Side-chain swaps in a minibinder against a penicillin-binding C-terminal domain

The target is the penicillin-binding C-terminal domain-containing protein of an Elusimicrobiota bacterium.

Target sequence: MKTRNSRKTTQKQREDSTLTFAPETIMLDFPQDDEQVCGTRYTLRVDAPGAAQAVEVSIDHGPWTACRRASGYWWYDWAGFDSGPHQARAKMRNAEGRVMTTLARHFRVGN

Starting binder: HDLTPFISLIIQNPKKLMKLLMELEAAGGDGKGRKKVMRKIKRLFDDFREAMADAMEEYIEALRRQ

A model of the two together, with the target as the first chain:
Amino acid sequence: MKTRNSRKTTQKQREDSTLTFAPETIMLDFPQDDEQVCGTRYTLRVDAPGAAQAVEVSIDHGPWTACRRASGYWWYDWAGFDSGPHQARAKMRNAEGRVMTTLARHFRVGN
Amino acid sequence: HDLTPFISLIIQNPKKLMKLLMELEAAGGDGKGRKKVMRKIKRLFDDFREAMADAMEEYIEALRRQ
Repeated sequence: MKTRNSRKTTQKQREDSTLTFAPETIMLDFPQDDEQVCGTRYTLRVDAPGAAQAVEVSIDHGPWTACRRASGYWWYDWAGFDSGPHQARAKMRNAEGRVMTTLARHFRVGN
Repeated sequence: HDLTPFISLIIQNPKKLMKLLMELEAAGGDGKGRKKVMRKIKRLFDDFREAMADAMEEYIEALRRQ
């Protein structure tokens, strides 16, 4: 009797990629949609495939700045920002050299 | 594949839009609540246009490198 639940985490990831047309994706995990950031420092987190290269973020249409890779994610330490609405985008180069981007993530810095 | 960046963006948009449409329905007759959600929907489409334009520029640039 053959089951599909052995090592589901790894097989499910492969089977999901194989069974559906699911291209490699990049996601800006934090900040979340319409999150209110407080304080003077905030660390953005980007989730990208393991083969991702050159992960960068742009804040408020600013220059693309490199993220640091750690603990299975990509991080950007953001500081020196004004209160009010902000937006961020992330991009990476995939294993084939193609540039992949996110939609803008909108959030705010609270007073 | 060459279309991967476009498909990735296309997949992201319907999920966000569906969430916003559900928020619009939940606002019901609250005029201020509906207006706020409508502004978020407009912003989502503006974001999508910008991201697709960037992907189009990169695609064209990749063709030139071939």

All structures and binding outcomes are computed predictions, untested by experiment.

The first candidate swaps the binder's aspartate 2 to glutamate and phenylalanine 48 to glutamate. Asp2, in the opening loop, forms a salt bridge with target Arg98, while Phe48 of helix 2 rests on target Leu103. Predicted affinity is far lower, and the starting design remains the parent, the best so far. No reliable complex emerges, but a charge beside a hydrophobic leucine is a plausible cause.

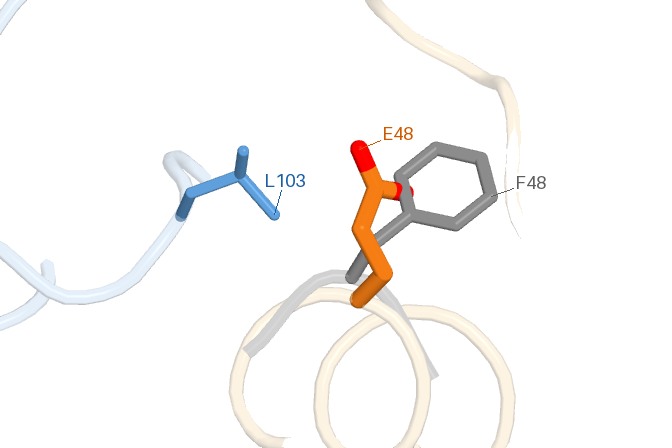
Phenylalanine 48 to glutamate near target Leu103, with the old side chain gray, the new one orange and the target blue. Dashes in these pictures mark polar contacts in a single prediction; the discussion ignores those that don't recur across predictions.

Next, threonine 4 goes to alanine and alanine 55 to glutamine. Thr4 of helix 1 grazes target Met100, and Ala55 of helix 2 has no lasting contact. The pair is predicted to strengthen binding and becomes the parent. Ala4 remains peripheral, whereas Gln55 hydrogen-bonds to the backbone of target Val99. Reaching that strand may explain the gain, though neither swap is tested alone.

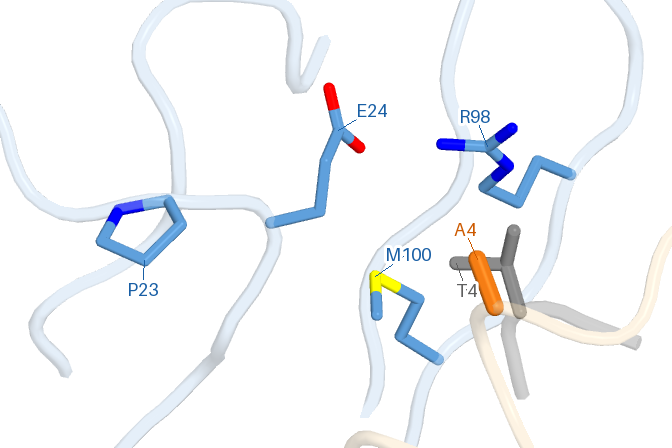
Threonine 4 to alanine, with target Pro23, Glu24, Arg98 and Met100.

Aspartate 54 to serine and glutamine 55 to asparagine alter neighbors that bond to target Arg89 and Val99, respectively. They are predicted to impair binding severely. The binder cannot be placed with confidence, perhaps because serine lacks the charge and asparagine the reach.

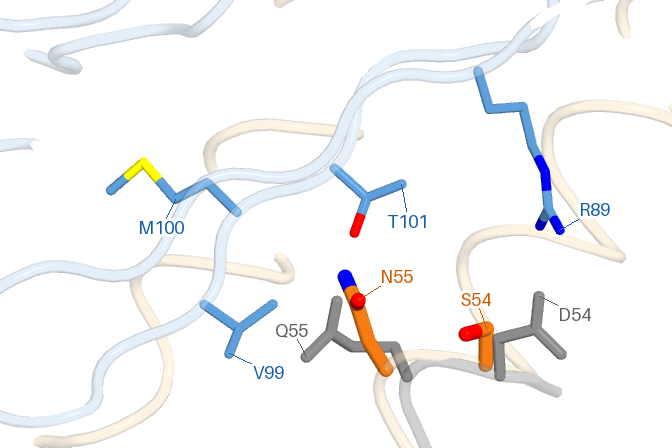
Aspartate 54 to serine and glutamine 55 to asparagine, with target Arg89 and Val99 to Thr101.

Also on helix 2, phenylalanine 48 becomes isoleucine and glutamate 50 becomes alanine. The old residues touch target Leu103 and hydrogen-bond to target His61, respectively. Predicted affinity is much lower. Ile48 still meets Leu103, but Ala50 touches nothing, and binder Glu58 loses a salt bridge to target Arg93. The lost polar bonds or the smaller hydrophobic side chain could be responsible.

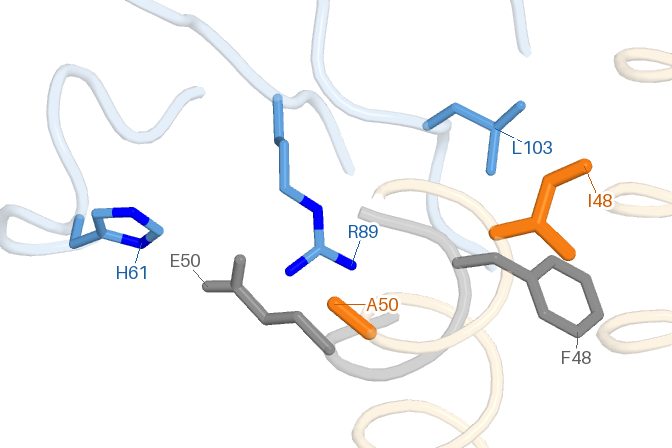
Phenylalanine 48 to isoleucine and glutamate 50 to alanine, with target His61, Arg89 and Leu103.

Another candidate combines glutamine 12 to leucine with arginine 43 to glutamine. Gln12 of helix 1 hydrogen-bonds to the backbone of target Thr101 and Leu103, while Arg43 of helix 2 pairs with target Asp34 and lies against His106. The swaps are predicted to weaken binding greatly. No dependable structure results, but a leucine side chain cannot hydrogen-bond, and glutamine cannot form a salt bridge.

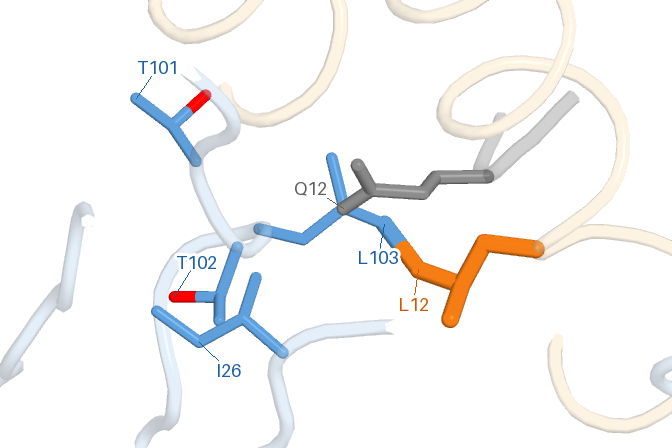
Glutamine 12 to leucine, with target Ile26 and Thr101 to Leu103.

Alanine 4 to arginine and leucine 9 to phenylalanine replace helix 1 residues that brush target Arg98 and Met100, and Thr101 to Leu103, respectively. Predicted affinity is far lower. The binder's placement is uncertain, so repulsion from Arg98 and crowding by the ring are only possibilities.

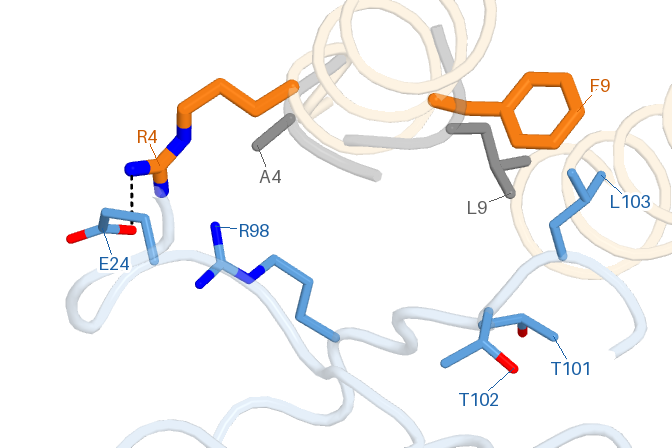
Alanine 4 to arginine and leucine 9 to phenylalanine, with target Glu24, Arg98 and Thr101 to Leu103.

Two helix 2 acids change length in aspartate 54 to glutamate and glutamate 58 to aspartate. Asp54 pairs with target Arg89, while Glu58 pairs with target Arg93 and touches Val99. Predicted affinity is essentially unchanged, and the parent stays. Glu54 keeps its partner, and Asp58 pairs with target Arg98 as binder Asp2 releases it. This arginine-rich surface seems to accept several arrangements of negative charge.

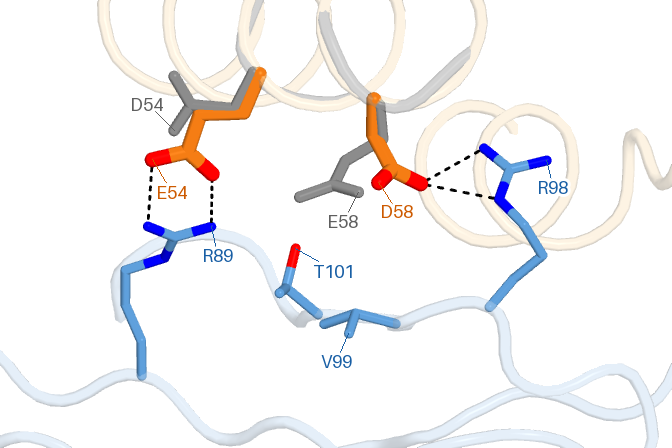
Aspartate 54 to glutamate and glutamate 58 to aspartate near target Arg89 and Arg98, with the old binder overlaid on the new pose.

Proline 5 to tyrosine comes with glutamate 58 to proline. Pro5, early in helix 1, lies against target Arg98, Val99 and Met100, and Glu58 contacts target Arg93 and Val99. The combination is predicted to impair binding heavily. No trustworthy complex forms, possibly because tyrosine crowds the strand or proline distorts helix 2.

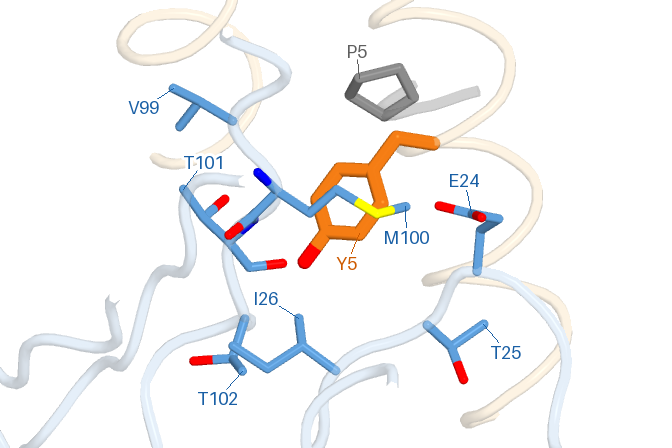
Proline 5 to tyrosine, overlaid on the parent's pose, with target Glu24 to Ile26 and Val99 to Thr102.

The next swaps are asparagine 13 to phenylalanine and alanine 62 to arginine. Asn13 skims target Leu103, and Ala62, late in helix 2, makes no persistent contact. Predicted affinity is higher, and this candidate becomes the parent. Phe13 stays marginal, while Arg62 lies against target Arg98 despite their like charges. Binder Ala4 settles on target Met100 and binder Lys19 pairs with target Asp33, but binder Glu58 loses its contacts. These mixed changes do not clearly explain the gain.

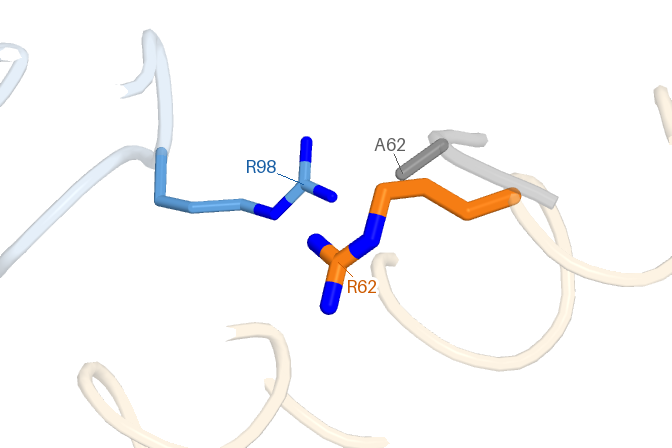
Alanine 62 to arginine beside target Arg98.

Aspartate 47 to alanine and arginine 62 to phenylalanine follow. Asp47 of helix 2 touches target Ala104 and hydrogen-bonds to His106, while Arg62 contacts target Arg98. These swaps are predicted to weaken binding sharply. The complex is unresolved, but alanine's inability to bond to the histidine is one possible reason.

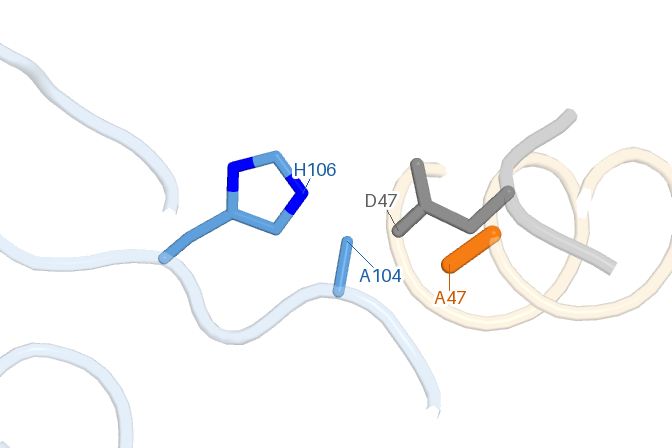
Aspartate 47 to alanine, with target Ala104 and His106.

Histidine 1 to tryptophan and lysine 19 to tyrosine replace a terminal residue grazing target Glu96 and a helix 1 residue paired with target Asp33. Predicted affinity is much lower. Neither new ring finds a steady partner, and binder Ala4, Gln12 and Arg62 lose packing, although binder Glu58 gains contacts. The missing salt bridge and looser fit may both contribute.

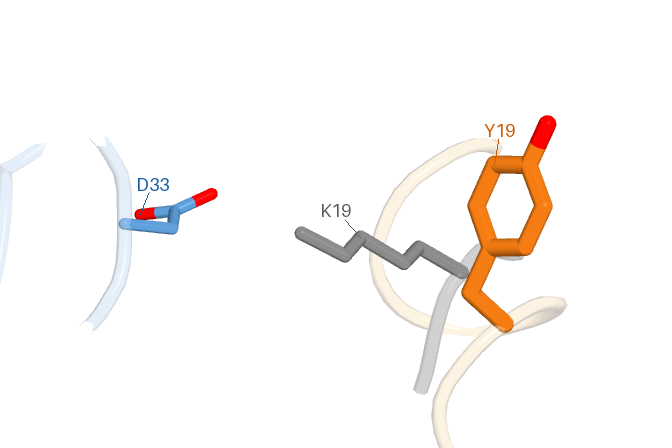
Lysine 19 to tyrosine near target Asp33.

Serine 8 to leucine is paired with aspartate 54 to glutamate. Ser8 of helix 1 only brushes target Thr25, Met100 and Thr101, and Asp54 pairs with target Arg89. Predicted affinity hardly moves, so neither swap is kept. Glu54 holds the salt bridge, and Leu8 nestles against target Thr25, Ile26 and Met100. That packing may be offset as binder Gln55 loses its bond to target Val99 and binder Gln12 trades target Thr101 for Ile26.

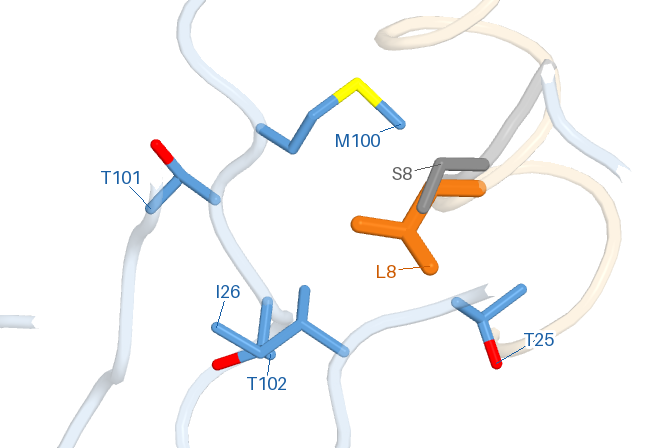
Serine 8 to leucine, with target Thr25, Ile26 and Met100 to Thr102.

From the same parent and contacts, serine 8 goes to phenylalanine, again with aspartate 54 to glutamate. This candidate is predicted to improve binding and becomes the parent. Glu54 retains target Arg89, and Phe8 spans target Thr25, Ile26 and Met100 to Thr102, although binder Arg43 loses its salt bridge and Asp47 its packing. Only position 8 differs from the previous candidate, so the ring appears to suit this patch better than leucine, probably by covering more of it.

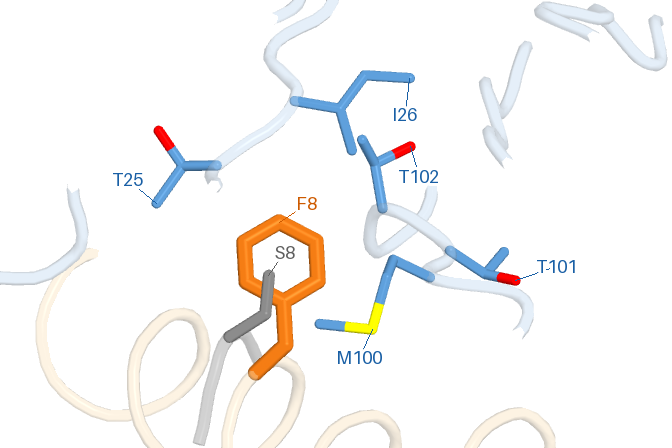
Serine 8 to phenylalanine, with target Thr25, Ile26 and Met100 to Thr102.

Proline 14 to glutamine, in helix 1, and aspartate 30 to serine, in the connecting loop, involve residues without steady target contacts. Predicted affinity is higher, and both swaps pass into the parent. Neither new residue engages the target, so contacts offer no explanation. Removing a proline may steady the helix.

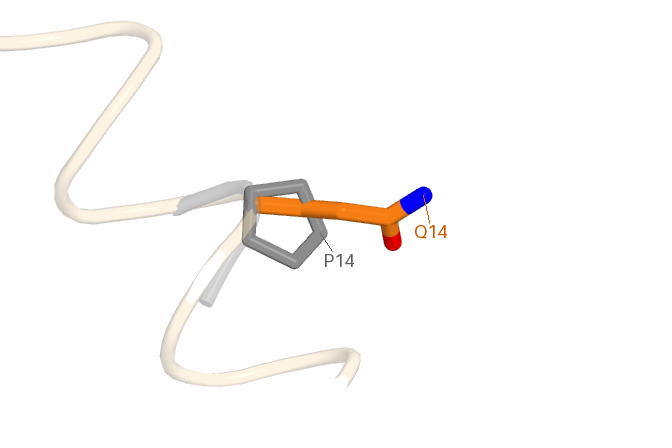
Proline 14 to glutamine, with no target residue close enough to draw.

Phenylalanine 8 to glutamate and leucine 9 to methionine alter residues lying on the target's Thr25, Ile26, Met100 and Thr101 patch and on its Leu103, respectively. They are predicted to impair binding substantially. Met9 reaches target Thr101 and Leu103, but Glu8 retains only Thr25 and Met100, and binder Gln55 loses a hydrogen bond to Thr101. Burying a charge on this uncharged patch is probably costly.

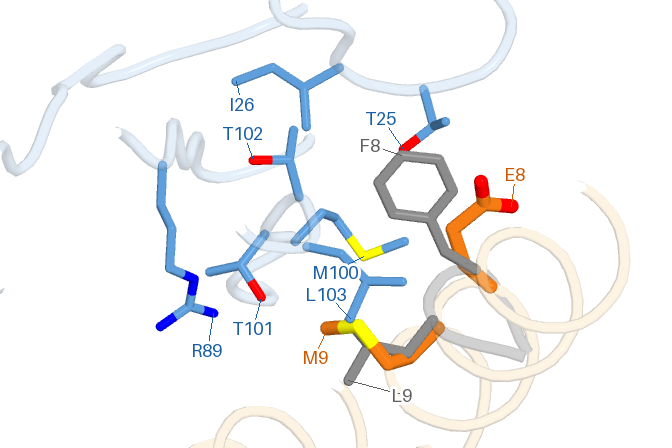
Phenylalanine 8 to glutamate and leucine 9 to methionine, with target Thr25, Ile26 and Met100 to Leu103.

Aspartate 2 to glutamate returns alongside lysine 16 to tyrosine. Asp2 pairs with target Arg98, while Lys16 of helix 1 pairs with target Asp33, touches Leu103 and sits near the like-charged Arg105. Predicted affinity is about the same, and the parent stands. Glu2 only grazes Arg98, while Tyr16 keeps Leu103 and hydrogen-bonds to Arg105, perhaps compensating for the lost salt bridges. Tolerance of Glu2 here points toward Glu48 as the first candidate's problem.

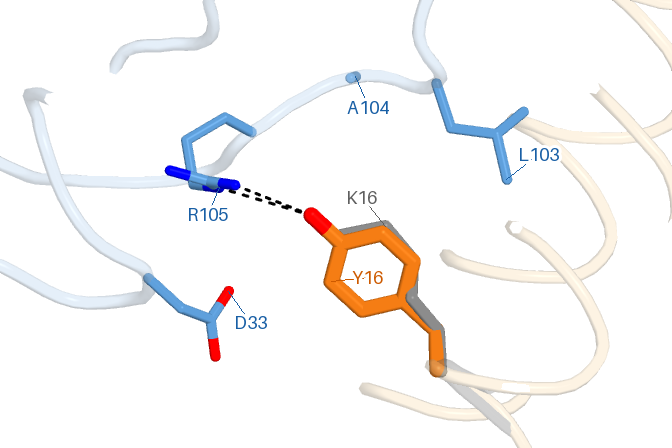
Lysine 16 to tyrosine, with target Asp33 and Leu103 to Arg105.

Phenylalanine 8 to serine accompanies isoleucine 11 to leucine. Phe8 covers its patch around target Ile26 and Met100, whereas Ile11 has no stable contact. Predicted affinity is little changed, and the parent is retained. Ser8 makes only glancing contacts and Leu11 no steady ones. The contacts do not explain this tolerance, which suggests that the ring is dispensable in this setting.

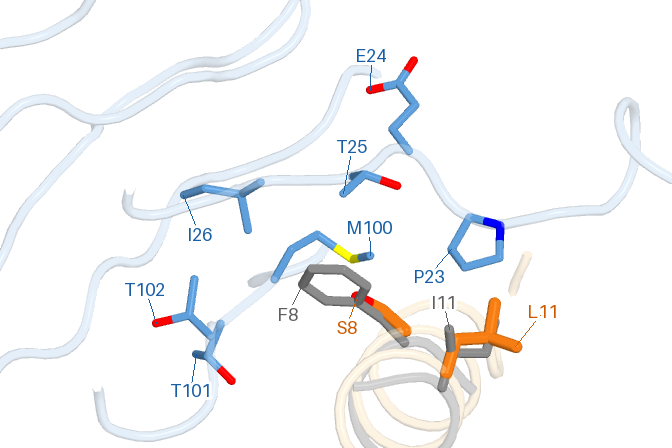
Phenylalanine 8 to serine and isoleucine 11 to leucine, with target Pro23 to Ile26 and Met100 to Thr102.

Proline 5 to phenylalanine and aspartate 47 to tyrosine replace residues that rest on target Arg98 and Met100 and hydrogen-bond to target His106, respectively. Predicted affinity is far lower. No credible placement is found, and either ring may be too bulky. Both positions also changed in earlier unfavorable pairs.

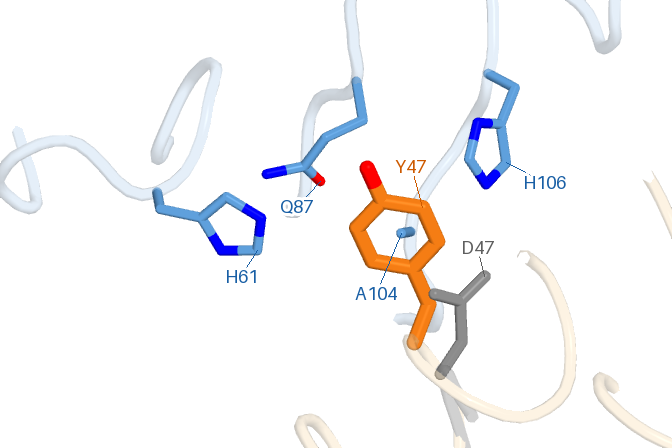
Aspartate 47 to tyrosine, with target His61, Gln87, Ala104 and His106.

Alanine 51 to tryptophan comes with glutamine 55 to asparagine. Ala51 of helix 2 lightly touches target Arg89 and Leu103, and Gln55 hydrogen-bonds to target Val99 and Thr101. The swaps are predicted to weaken binding greatly. Trp51 bonds to the Thr101 backbone, but Asn55 loses contact, and binder Ala4, Pro5 and Phe8 shed some packing. Asparagine is probably too short, and tryptophan may displace helix 1.

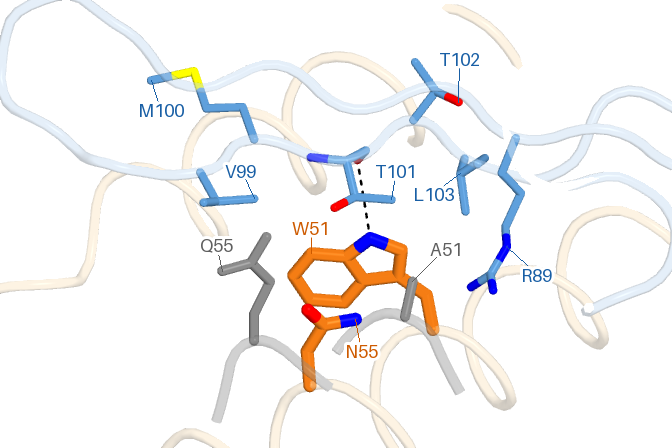
Alanine 51 to tryptophan and glutamine 55 to asparagine, with target Arg89 and Val99 to Leu103.

The best design carries Ala4, Phe8, Phe13, Gln14, Ser30, Glu54, Gln55 and Arg62. Its interface is confidently modelled, and its predicted affinity is far higher than that of the starting binder.

Final binder: HDLAPFIFLIIQFQKKLMKLLMELEAAGGSGKGRKKVMRKIKRLFDDFREAMAEQMEEYIERLRRQ

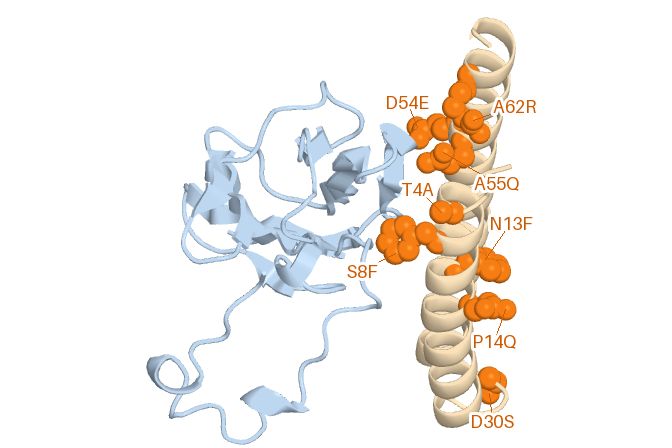
The final complex, with the target pale blue, the binder pale orange and side chains differing from the start as orange spheres.

The predictions favor a binder that follows the target from Arg98 to His106, although paired swaps leave most individual contributions uncertain. Binder Gln12 and Gln55 supply amides long enough to bond to its backbone. Compact Ala4 and Pro5 fit against target Met100, and Leu9 meets target Leu103. Phenylalanine outperforms leucine at binder position 8, though serine can be tolerated, and phenylalanine is preferred at 48.

Around this core, the predictions favor an acid at binder position 54 for target Arg89, Asp47 for target His106, and Lys40 for target Asp34. Binder positions 2 and 16 appear more forgiving, and Arg62 is accepted beside target Arg98. The models argue against acids at 8 or 48, bulky side chains at 4, 5, 47 or 51, proline within helix 2, and shortening Gln55.